The target was a bacterial metalloregulator, a transcription factor of the ArsR/SmtB family.

Target sequence: METITLHHSAPQAVSLLKAMANERRLLILCYLLEGELSVGTMSDRLELSQSALSQHLAWLRRDGLVATRKESQTVFYRLRSQEVKSMIQLLQQMYC

Starting antibody Fv: VH: EVQLQESGPGLVKPGGSLSLSCAASGFNFSTSLMSWVRQTPERGLEWVAYINPYGITEYAPSTVKGRFTVSRDNAKNTLYLQMNSLTSEDTAVYYCAADGEDIPIILAYWGQGTLVTVSS VL: DIQMTQSPASLSASVGDRVTITCRASENIYNLLAWYQQKPGKSPKLLVYNADNLAEGVPSRFSGSGSGTDFSLTISSLQPEDFATYYCQHYGIDVATFGSGTKLEIK

Here is the predicted structure of the unmutated complex.
């Protein structure tokens, strides 16, 4: 191998690292390791208004870290990829 | 002063290709989400695609169907849109737009727009 | 896709009138809604974000309200420069979509 880089996954890795440099967003990402969660469920667990939480989730979606699925009148959020999940799981193993 | 300037107007035959560019200044381009939005009188405003600061993209799924590619060059403060396999339904004014630092994904800054015409 | 139903499509009003334009989302979008103003021959200009926050430099006669699925934009005392087309837009949950616009004309 003449060059070893992160060029295929570098944008996603950078996004994840920057998102995890915020305690609020890291906590959201950690809750999502359990699976999909609605805004209402996360709002209750985090003791944040749905307005404030939905804005944080919009930032995480903008950065490519979470994805949405709609069921009836409810929006569920999940971690976007297995790569994102694996990174957060590593942090959870090391510091939790 | 924020400035977004799209490349000049384009005329393309059906099936052809066109590259648009947008030169940016007056804000921190390298940390902004950049979007392409198009407009016709019949369909109004239609979001086409975005690219976040790190190169992660999202496309309007039914309207671009693998034909369009958004990219950016943060060193040159320039946003690009490659459009392939164009049809008359792609005729529109194309805007370059950027979010603000405080409120992500909101189209706080807009270019003047450039007309793309797809016609025989 | 989340559909945005905007009404009315057009509206005639006089300088000094109070005007309200509505936008309804097909699904709950919480407060993730923006309003834009577009004058003929110009690009859109952001007026309101997160349903009720005025963008910098927007006159205080503009206000936004609503959450969930029902939203409105109000101009408390219409000025000559406010005659334009207004669009709502949802964001943050799904592919961004715009309402079809409300054209506000001088009576």
């Amino acid at each position: 191998m003449e060059t070893i880089t992160l060029h295929h996954s570098a944008p996603q890795a950078v996004s994840l690292l920057k998102a995890m440099a915020n305690e609020r967003r890291l906590l959201i990402l950690c809750y999502l390791l359990e699976g999909e969660l609605s805004v209402g469920t996360m709002s209750d667990r985090l003791e944040l208004s749905q307005s404030a939480l939905s804005q944080h989730l919009a930032w995480l979606r903008r950065d490519g870290l979470v994805a949405t699925r709609k069921e009836s009148q409810t929006v569920f959020y999940r971690l976007r990829s297995q790569e994102v999940k694996s990174m957060i799981q590593l942090l959870q193993q090391m510091y939790c | 002063e924020v400035q977004l300037q799209e490349s000049g107007p384009g005329l393309v035959k059906p099936g052809g290709s066109l590259s648009l560019s947008c030169a940016a200044s007056g804000f921190n381009f390298s940390t902004s989400l950049m979007s392409w939005v198009r407009q016709t009188p019949e369909r109004g405003l239609e979001w086409v695609a975005y690219i976040n600061p790190y190169g992660i993209t999202e496309y309007a799924p039914s309207t671009v169907k693998g034909r369009f590619t958004v990219s950016r060059d943060n060193a040159k403060n320039t946003l690009y849109l490659q459009m392939n396999s164009l049809t008359s339904e792609d005729t529109a004014v194309y805007y370059c737009a950027a979010d603000g630092e405080d409120i992500p994904i909101i189209l706080a800054y807009w270019g003047q727009g450039t007309l793309v015409t797809v016609s025989s | 896709d989340i559909q945005m139903t905007q009404s009315p499509a057009s509206l005639s009003a006089s300088v000094g009138d109070r005007v309200t334009i509505t936008c309804r989302a097909s699904e709950n979008i919480y407060n993730l809604l923006a309003w834009y103003q577009q004058k003929p021959g110009k690009s859109p200009k952001l007026l309101v974000y997160n349903a009720d926050n005025l963008a910098e430099g927007v006159p205080s006669r503009f206000s936004g309200s609503g959450s969930g699925t029902d939203f409105s934009l109000t101009i408390s005392s219409l000025q000559p420069e406010d005659f334009a087309t207004y669009y709502c837009q949802h964001y943050g949950i799904d592919v961004a979509t715009f309402g079809s616009g409300t054209k506000l004309e001088i009576k």

Every structure and binding effect here was predicted by computation, not measured.

Round 1 made L:N28Y and L:Y30E (H: and L: mark the binder's heavy and light chains, each numbered sequentially; unprefixed residues are the target's). After these mutations, the binder was predicted to bind more loosely. L:Y28 leaned on Q73 and L:E30 hydrogen-bonded to S54 and Y77, but that perhaps could not replace the L:Y30 ring lying against V39, Q50 and S54.

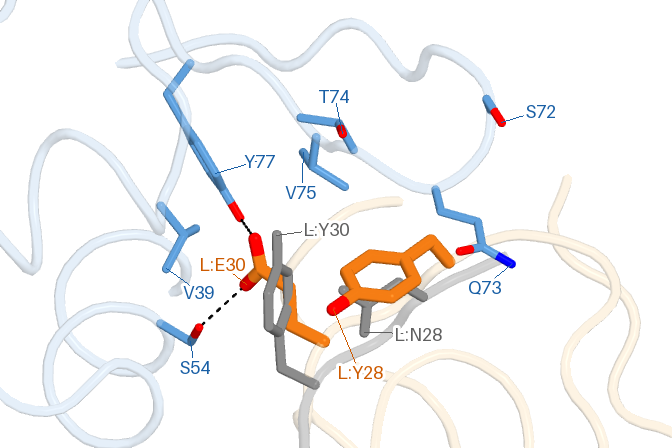
L:Y30E and L:N28Y near V39, S54, Q73 and Y77, with old side chains gray, new ones orange and target residues blue. Here and below, any dashes link polar atoms that lie close in one sampled model; the text goes by what most predictions agree on, which may be fewer bonds.

Round 2's H:P53D and H:E58Q were expected to leave the binder less able to bind. H:D53 traded proline's contact with R62 for a salt bridge to K18, while neutral H:Q58 hydrogen-bonded to the R61 backbone instead of pairing with its charge. Either arginine contact may have been missed.

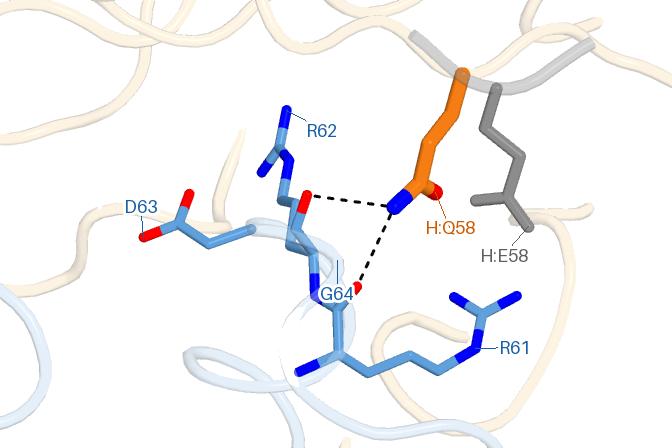
H:E58Q beside R61 and R62.

For round 3's H:L33W, H:Y54T, L:E27Q and L:I93T, predicted binding deteriorated. The tryptophan reached beyond R62 to W59 and D63, but H:T54 met Q12 where tyrosine had covered V14, S15 and K18. The L:E27 salt bridge to K70 and the L:I93 backbone hydrogen bonds to R61 and T68 also disappeared.

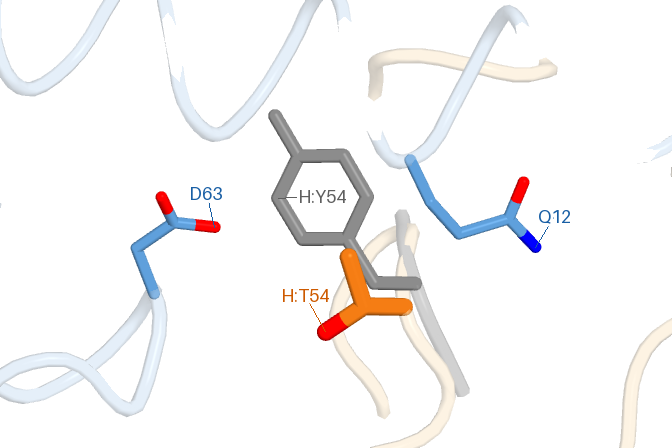
H:Y54T near Q12 and D63, with the old binder overlaid on the new pose.

After H:S32A and H:I105F in round 4, the binder was predicted to bind tighter, replacing the start as the running best. H:32 only grazed R62 either way. H:F105 lay against R61 and R62 rather than A58 and R62, while H:P104 picked up A58 and H:Y50 hydrogen-bonded to R61. Aromatic rings suit arginine's flat, charged group, a plausible explanation, though neither mutation was tested alone.

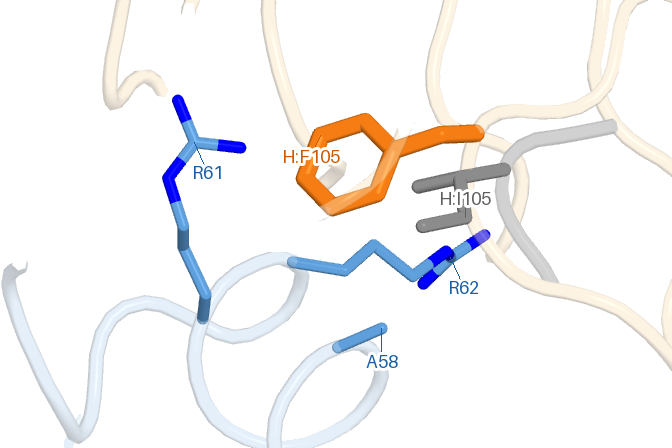
H:I105F beside A58, R61 and R62.

Round 5's H:D99F and L:E27G were predicted to leave the binder far less able to bind. No reliable structure of the complex emerged, so blaming the removal of their salt bridges, to R62 and K70 respectively, remained an inference.

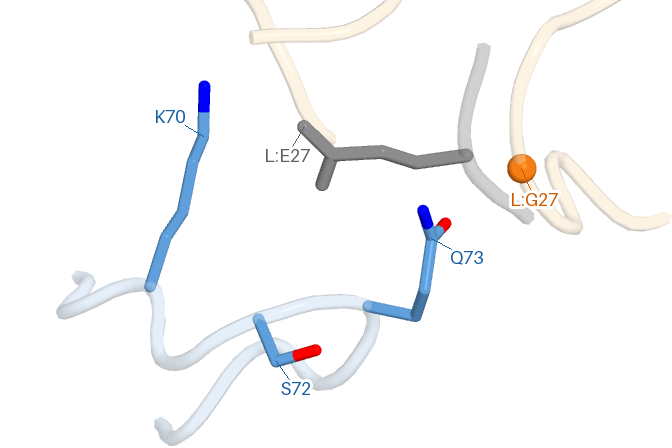
L:E27G near K70, S72 and Q73.

For round 6's H:Y54V, H:P104F, L:N31A and L:D94S, modelled binding weakened. H:V54 left P11 and S15 for Q12, and H:F104 kept W59 and R62 but lost A58. The smaller light-chain residues gave up a hydrogen bond to Q55 and a salt bridge to K70, so the cost may have been shared.

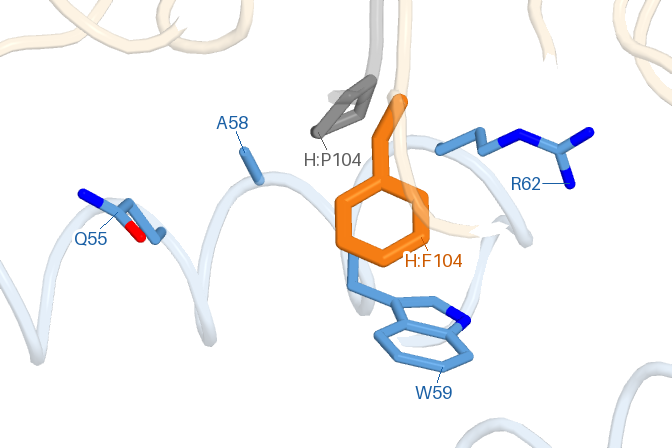
H:P104F near A58, W59 and R62.

After H:Y54L and H:D99S in round 7, the binder was expected to bind much more loosely. H:L54 shifted from P11 and S15 to Q12, and H:Y50 lost its bond to R61. Short, neutral H:S99 could not form aspartate's salt bridge with R62, which looked like the greater loss.

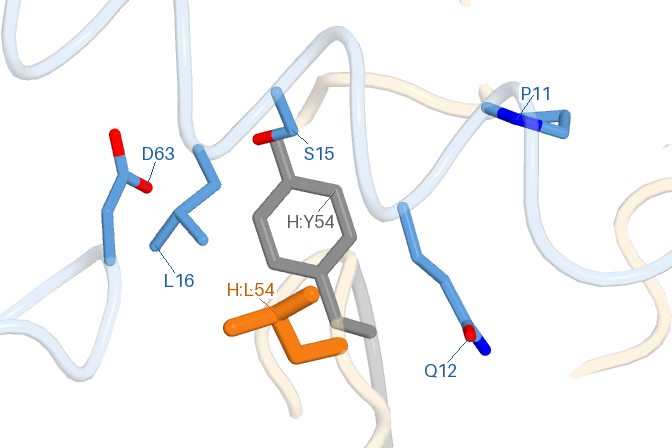
H:Y54L near P11, Q12 and S15.

Round 8's H:Y54L, H:G55D, L:G92L and L:I93T were predicted to leave the binder better able to bind, and all joined the running best. H:L54 again met Q12, which H:D55 only brushed, pointing to H:D99S as the previous round's problem. L:L92 kept its backbone hydrogen bond to R61 and added hydrophobic contact with V75, perhaps compensating as L:T93 loosened its hold on V75 and T68. Elsewhere, H:D102 reached W59, L:I2 reached K70 and L:E27 reached Q73, although H:E58 and L:D94 lost their salt bridges.

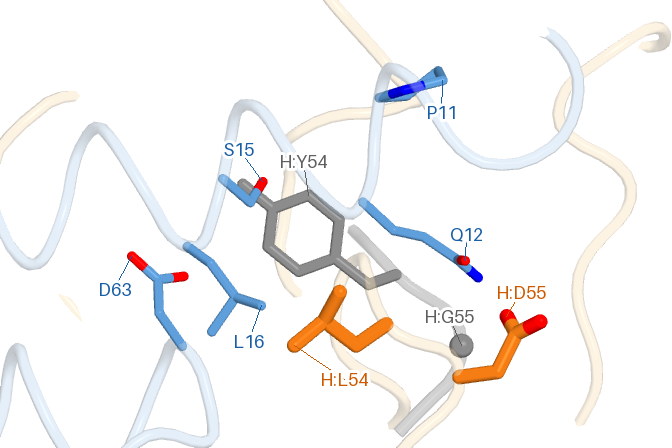
H:Y54L and H:G55D near P11, Q12 and S15.

For round 9's H:I106V and L:A96L, computed binding improved, and this variant became the running best. Neither position touched the target steadily, before or after. L:N31 gained contact with Q55 and the L:T93 backbone bonded to R61, so the mutations may have worked indirectly by adjusting the loops.

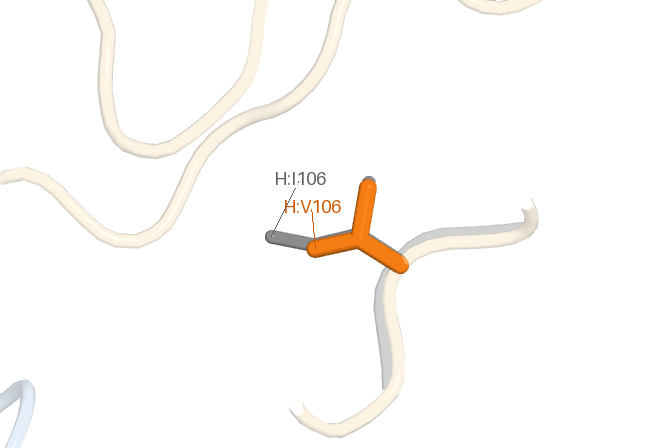
H:I106V, with no target residue close enough to draw.

After H:E101Q, L:N31Y, L:L32D and L:T93W in round 10, the binder was predicted to hold the target more loosely. L:D32 gained a salt bridge to R61 but abandoned leucine's fit against S54, Q55 and A58. L:Y31 lost the hydrogen bond to S54, and L:W93 exchanged its backbone bond to R61 for contact with K70 and V75. H:101 was marginal throughout. Covering the helix around S54 may have mattered more than the new charge pair.

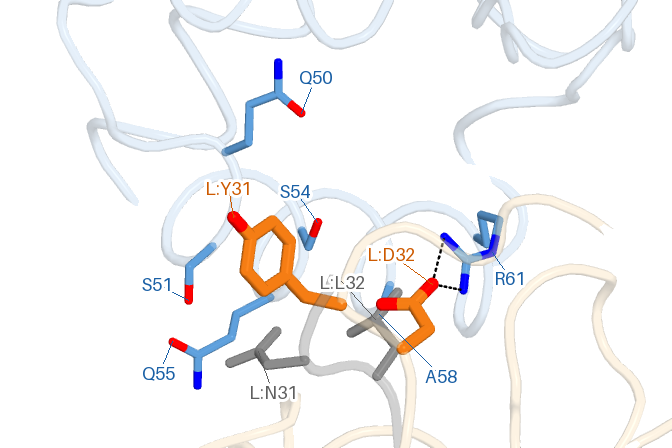
L:N31Y and L:L32D near S51, S54, A58 and R61.

Round 11's H:S30I, H:F105G, L:I29V and L:A55H were expected to leave the binder far less able to bind. H:I30 still touched P11, and neither light-chain position made steady contact. Glycine was the likeliest cause, since it removed the ring covering A58, R61 and R62; neighboring H:D102 and H:P104 also let go of W59 and A58, respectively.

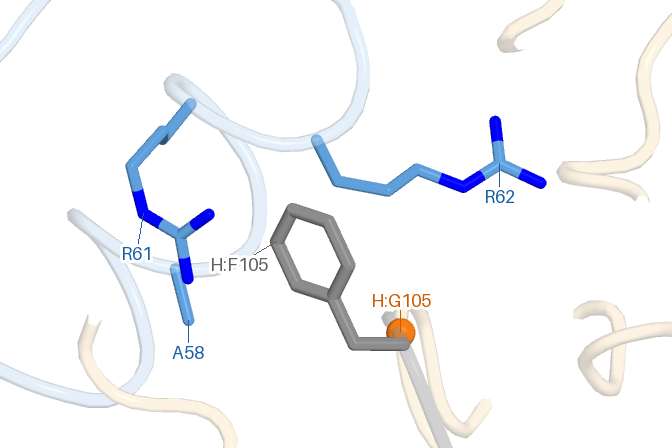
H:F105G beside A58, R61 and R62.

For round 12's H:D99E, H:D102R, L:L32S and L:Y91K, predicted binding deteriorated sharply. H:E99 retained the R62 salt bridge and L:K91 the backbone bond to R61, but H:R102 largely withdrew from W59, and L:S32 merely skimmed S54. Lost packing and added positive charge facing an arginine-bearing helix were both plausible causes.

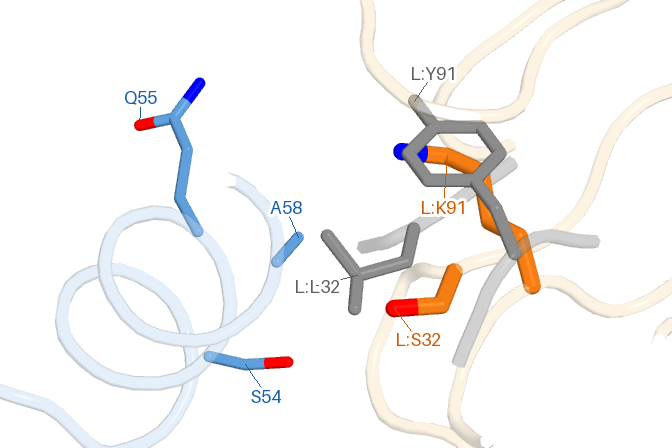
L:L32S and L:Y91K near S54, Q55 and A58.

After H:L33E and L:T93S in round 13, the binder was expected to bind far more loosely. Despite its charge, H:E33 formed no salt bridge with R62 and gave up leucine's close contact there. H:P53 also lost R62, and L:S93 lost the backbone bond to R61, suggesting a poorer fit around both arginines.

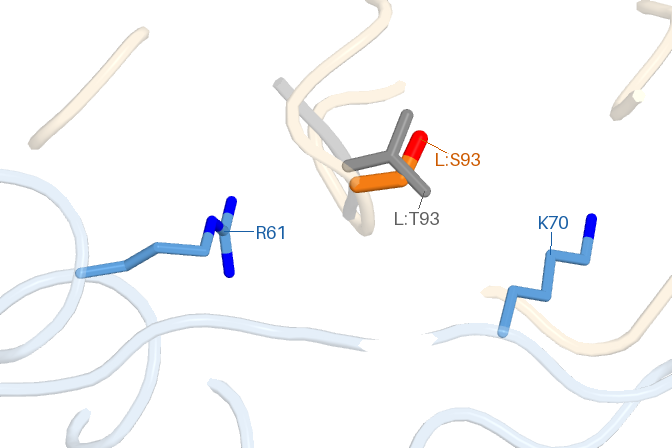
L:T93S near R61 and K70.

Round 14's H:T31R, H:L33I, H:E101V and L:Y91Q were predicted to leave the binder much less able to bind. H:R31 hydrogen-bonded to S15 but brought its positive charge near K18, a possible repulsion. H:I33 and L:Q91 preserved their contacts, and H:V101 stayed peripheral. Elsewhere, H:S30 lost P11, H:P53 lost R62 and L:T93 lost its bond to R61.

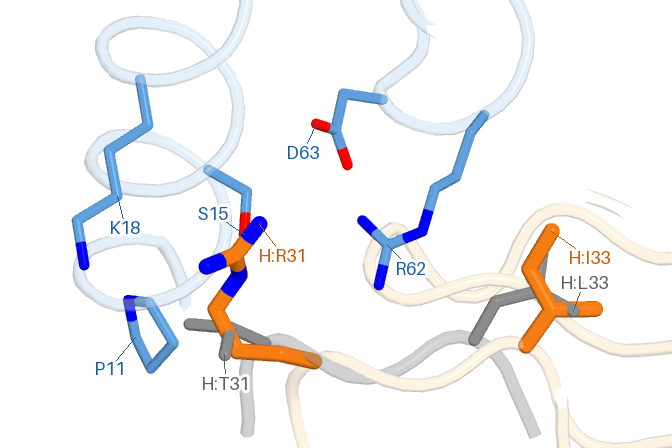
H:T31R and H:L33I near S15, K18 and R62.

For round 15's H:D102N and L:L92M, modelled binding persisted about unchanged, and the running best stayed. H:N102 rested against W59 as aspartate had, suggesting that this contact needed no charge. L:M92 kept the backbone bond to R61 and touched V75, without evident net benefit.

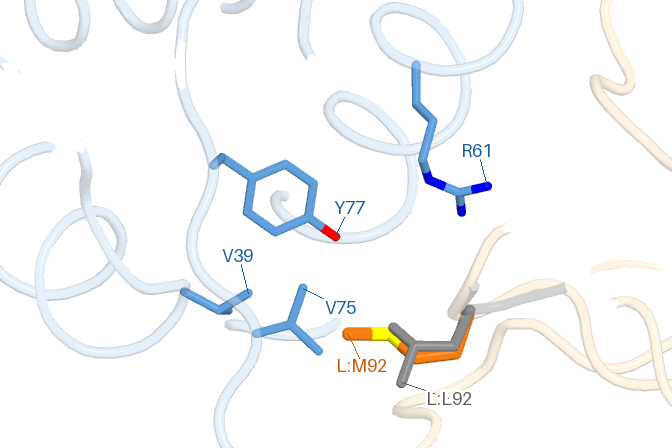
L:L92M near V39, R61, V75 and Y77.

After H:P53L, H:L54Y, H:F105G and L:N31D in round 16, the binder was predicted to bind much more weakly. H:Y54 hydrogen-bonded to the Q12 backbone, and L:D31 to S51 and Q55 instead of S54. However, H:L53 left S15 and R62 for Q12 and D63, H:N52 lost its bond to the R62 backbone, and the H:F105 ring was gone again. Dismantling the surroundings of R62 presumably outweighed the new bonds.

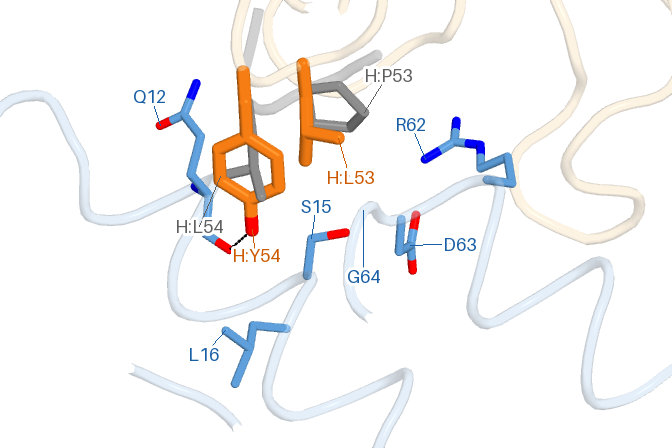
H:L54Y and H:P53L near Q12, S15, R62 and D63.

The overall best was the round 9 design, predicted to bind far better than the start, with a confidently modelled interface. It carried H:S32A, H:Y54L, H:G55D, H:I105F, H:I106V, L:G92L, L:I93T and L:A96L.

Final sequence: VH: EVQLQESGPGLVKPGGSLSLSCAASGFNFSTALMSWVRQTPERGLEWVAYINPLDITEYAPSTVKGRFTVSRDNAKNTLYLQMNSLTSEDTAVYYCAADGEDIPFVLAYWGQGTLVTVSS VL: DIQMTQSPASLSASVGDRVTITCRASENIYNLLAWYQQKPGKSPKLLVYNADNLAEGVPSRFSGSGSGTDFSLTISSLQPEDFATYYCQHYLTDVLTFGSGTKLEIK

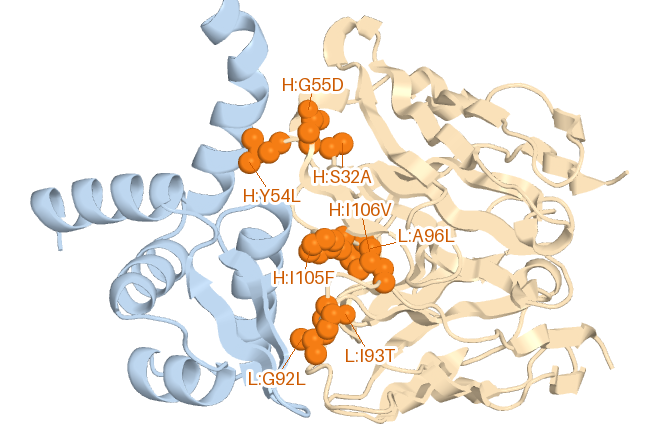
The whole final complex, with the target pale blue, the binder pale orange and side chains that differ from the start as orange spheres.

Mutations always came in groups, so preferences at single positions were inferred. Above all, the predictions favored enclosing R61 and R62: aspartate at H:99 for the R62 salt bridge, an aromatic ring at H:105, leucine at H:33 and prolines at H:53 and H:104, supported by hydrogen bonds from H:N52 and the backbones of H:31 and L:91 to L:93. Along Q50 to A58, they favored aromatic L:Y30, hydrogen-bonding L:N31 and hydrophobic L:L32. Leucine or methionine suited L:92, aspartate or asparagine suited H:102, and H:V106 with L:L96 appeared to help indirectly.

The predictions disfavored variants that replaced H:D99, put glycine at H:105, made L:32 small or charged, made H:33 acidic, or brought positive charge near K18. New polar contacts generally did not rescue designs that gave up the close fit along the S54 to R62 helix.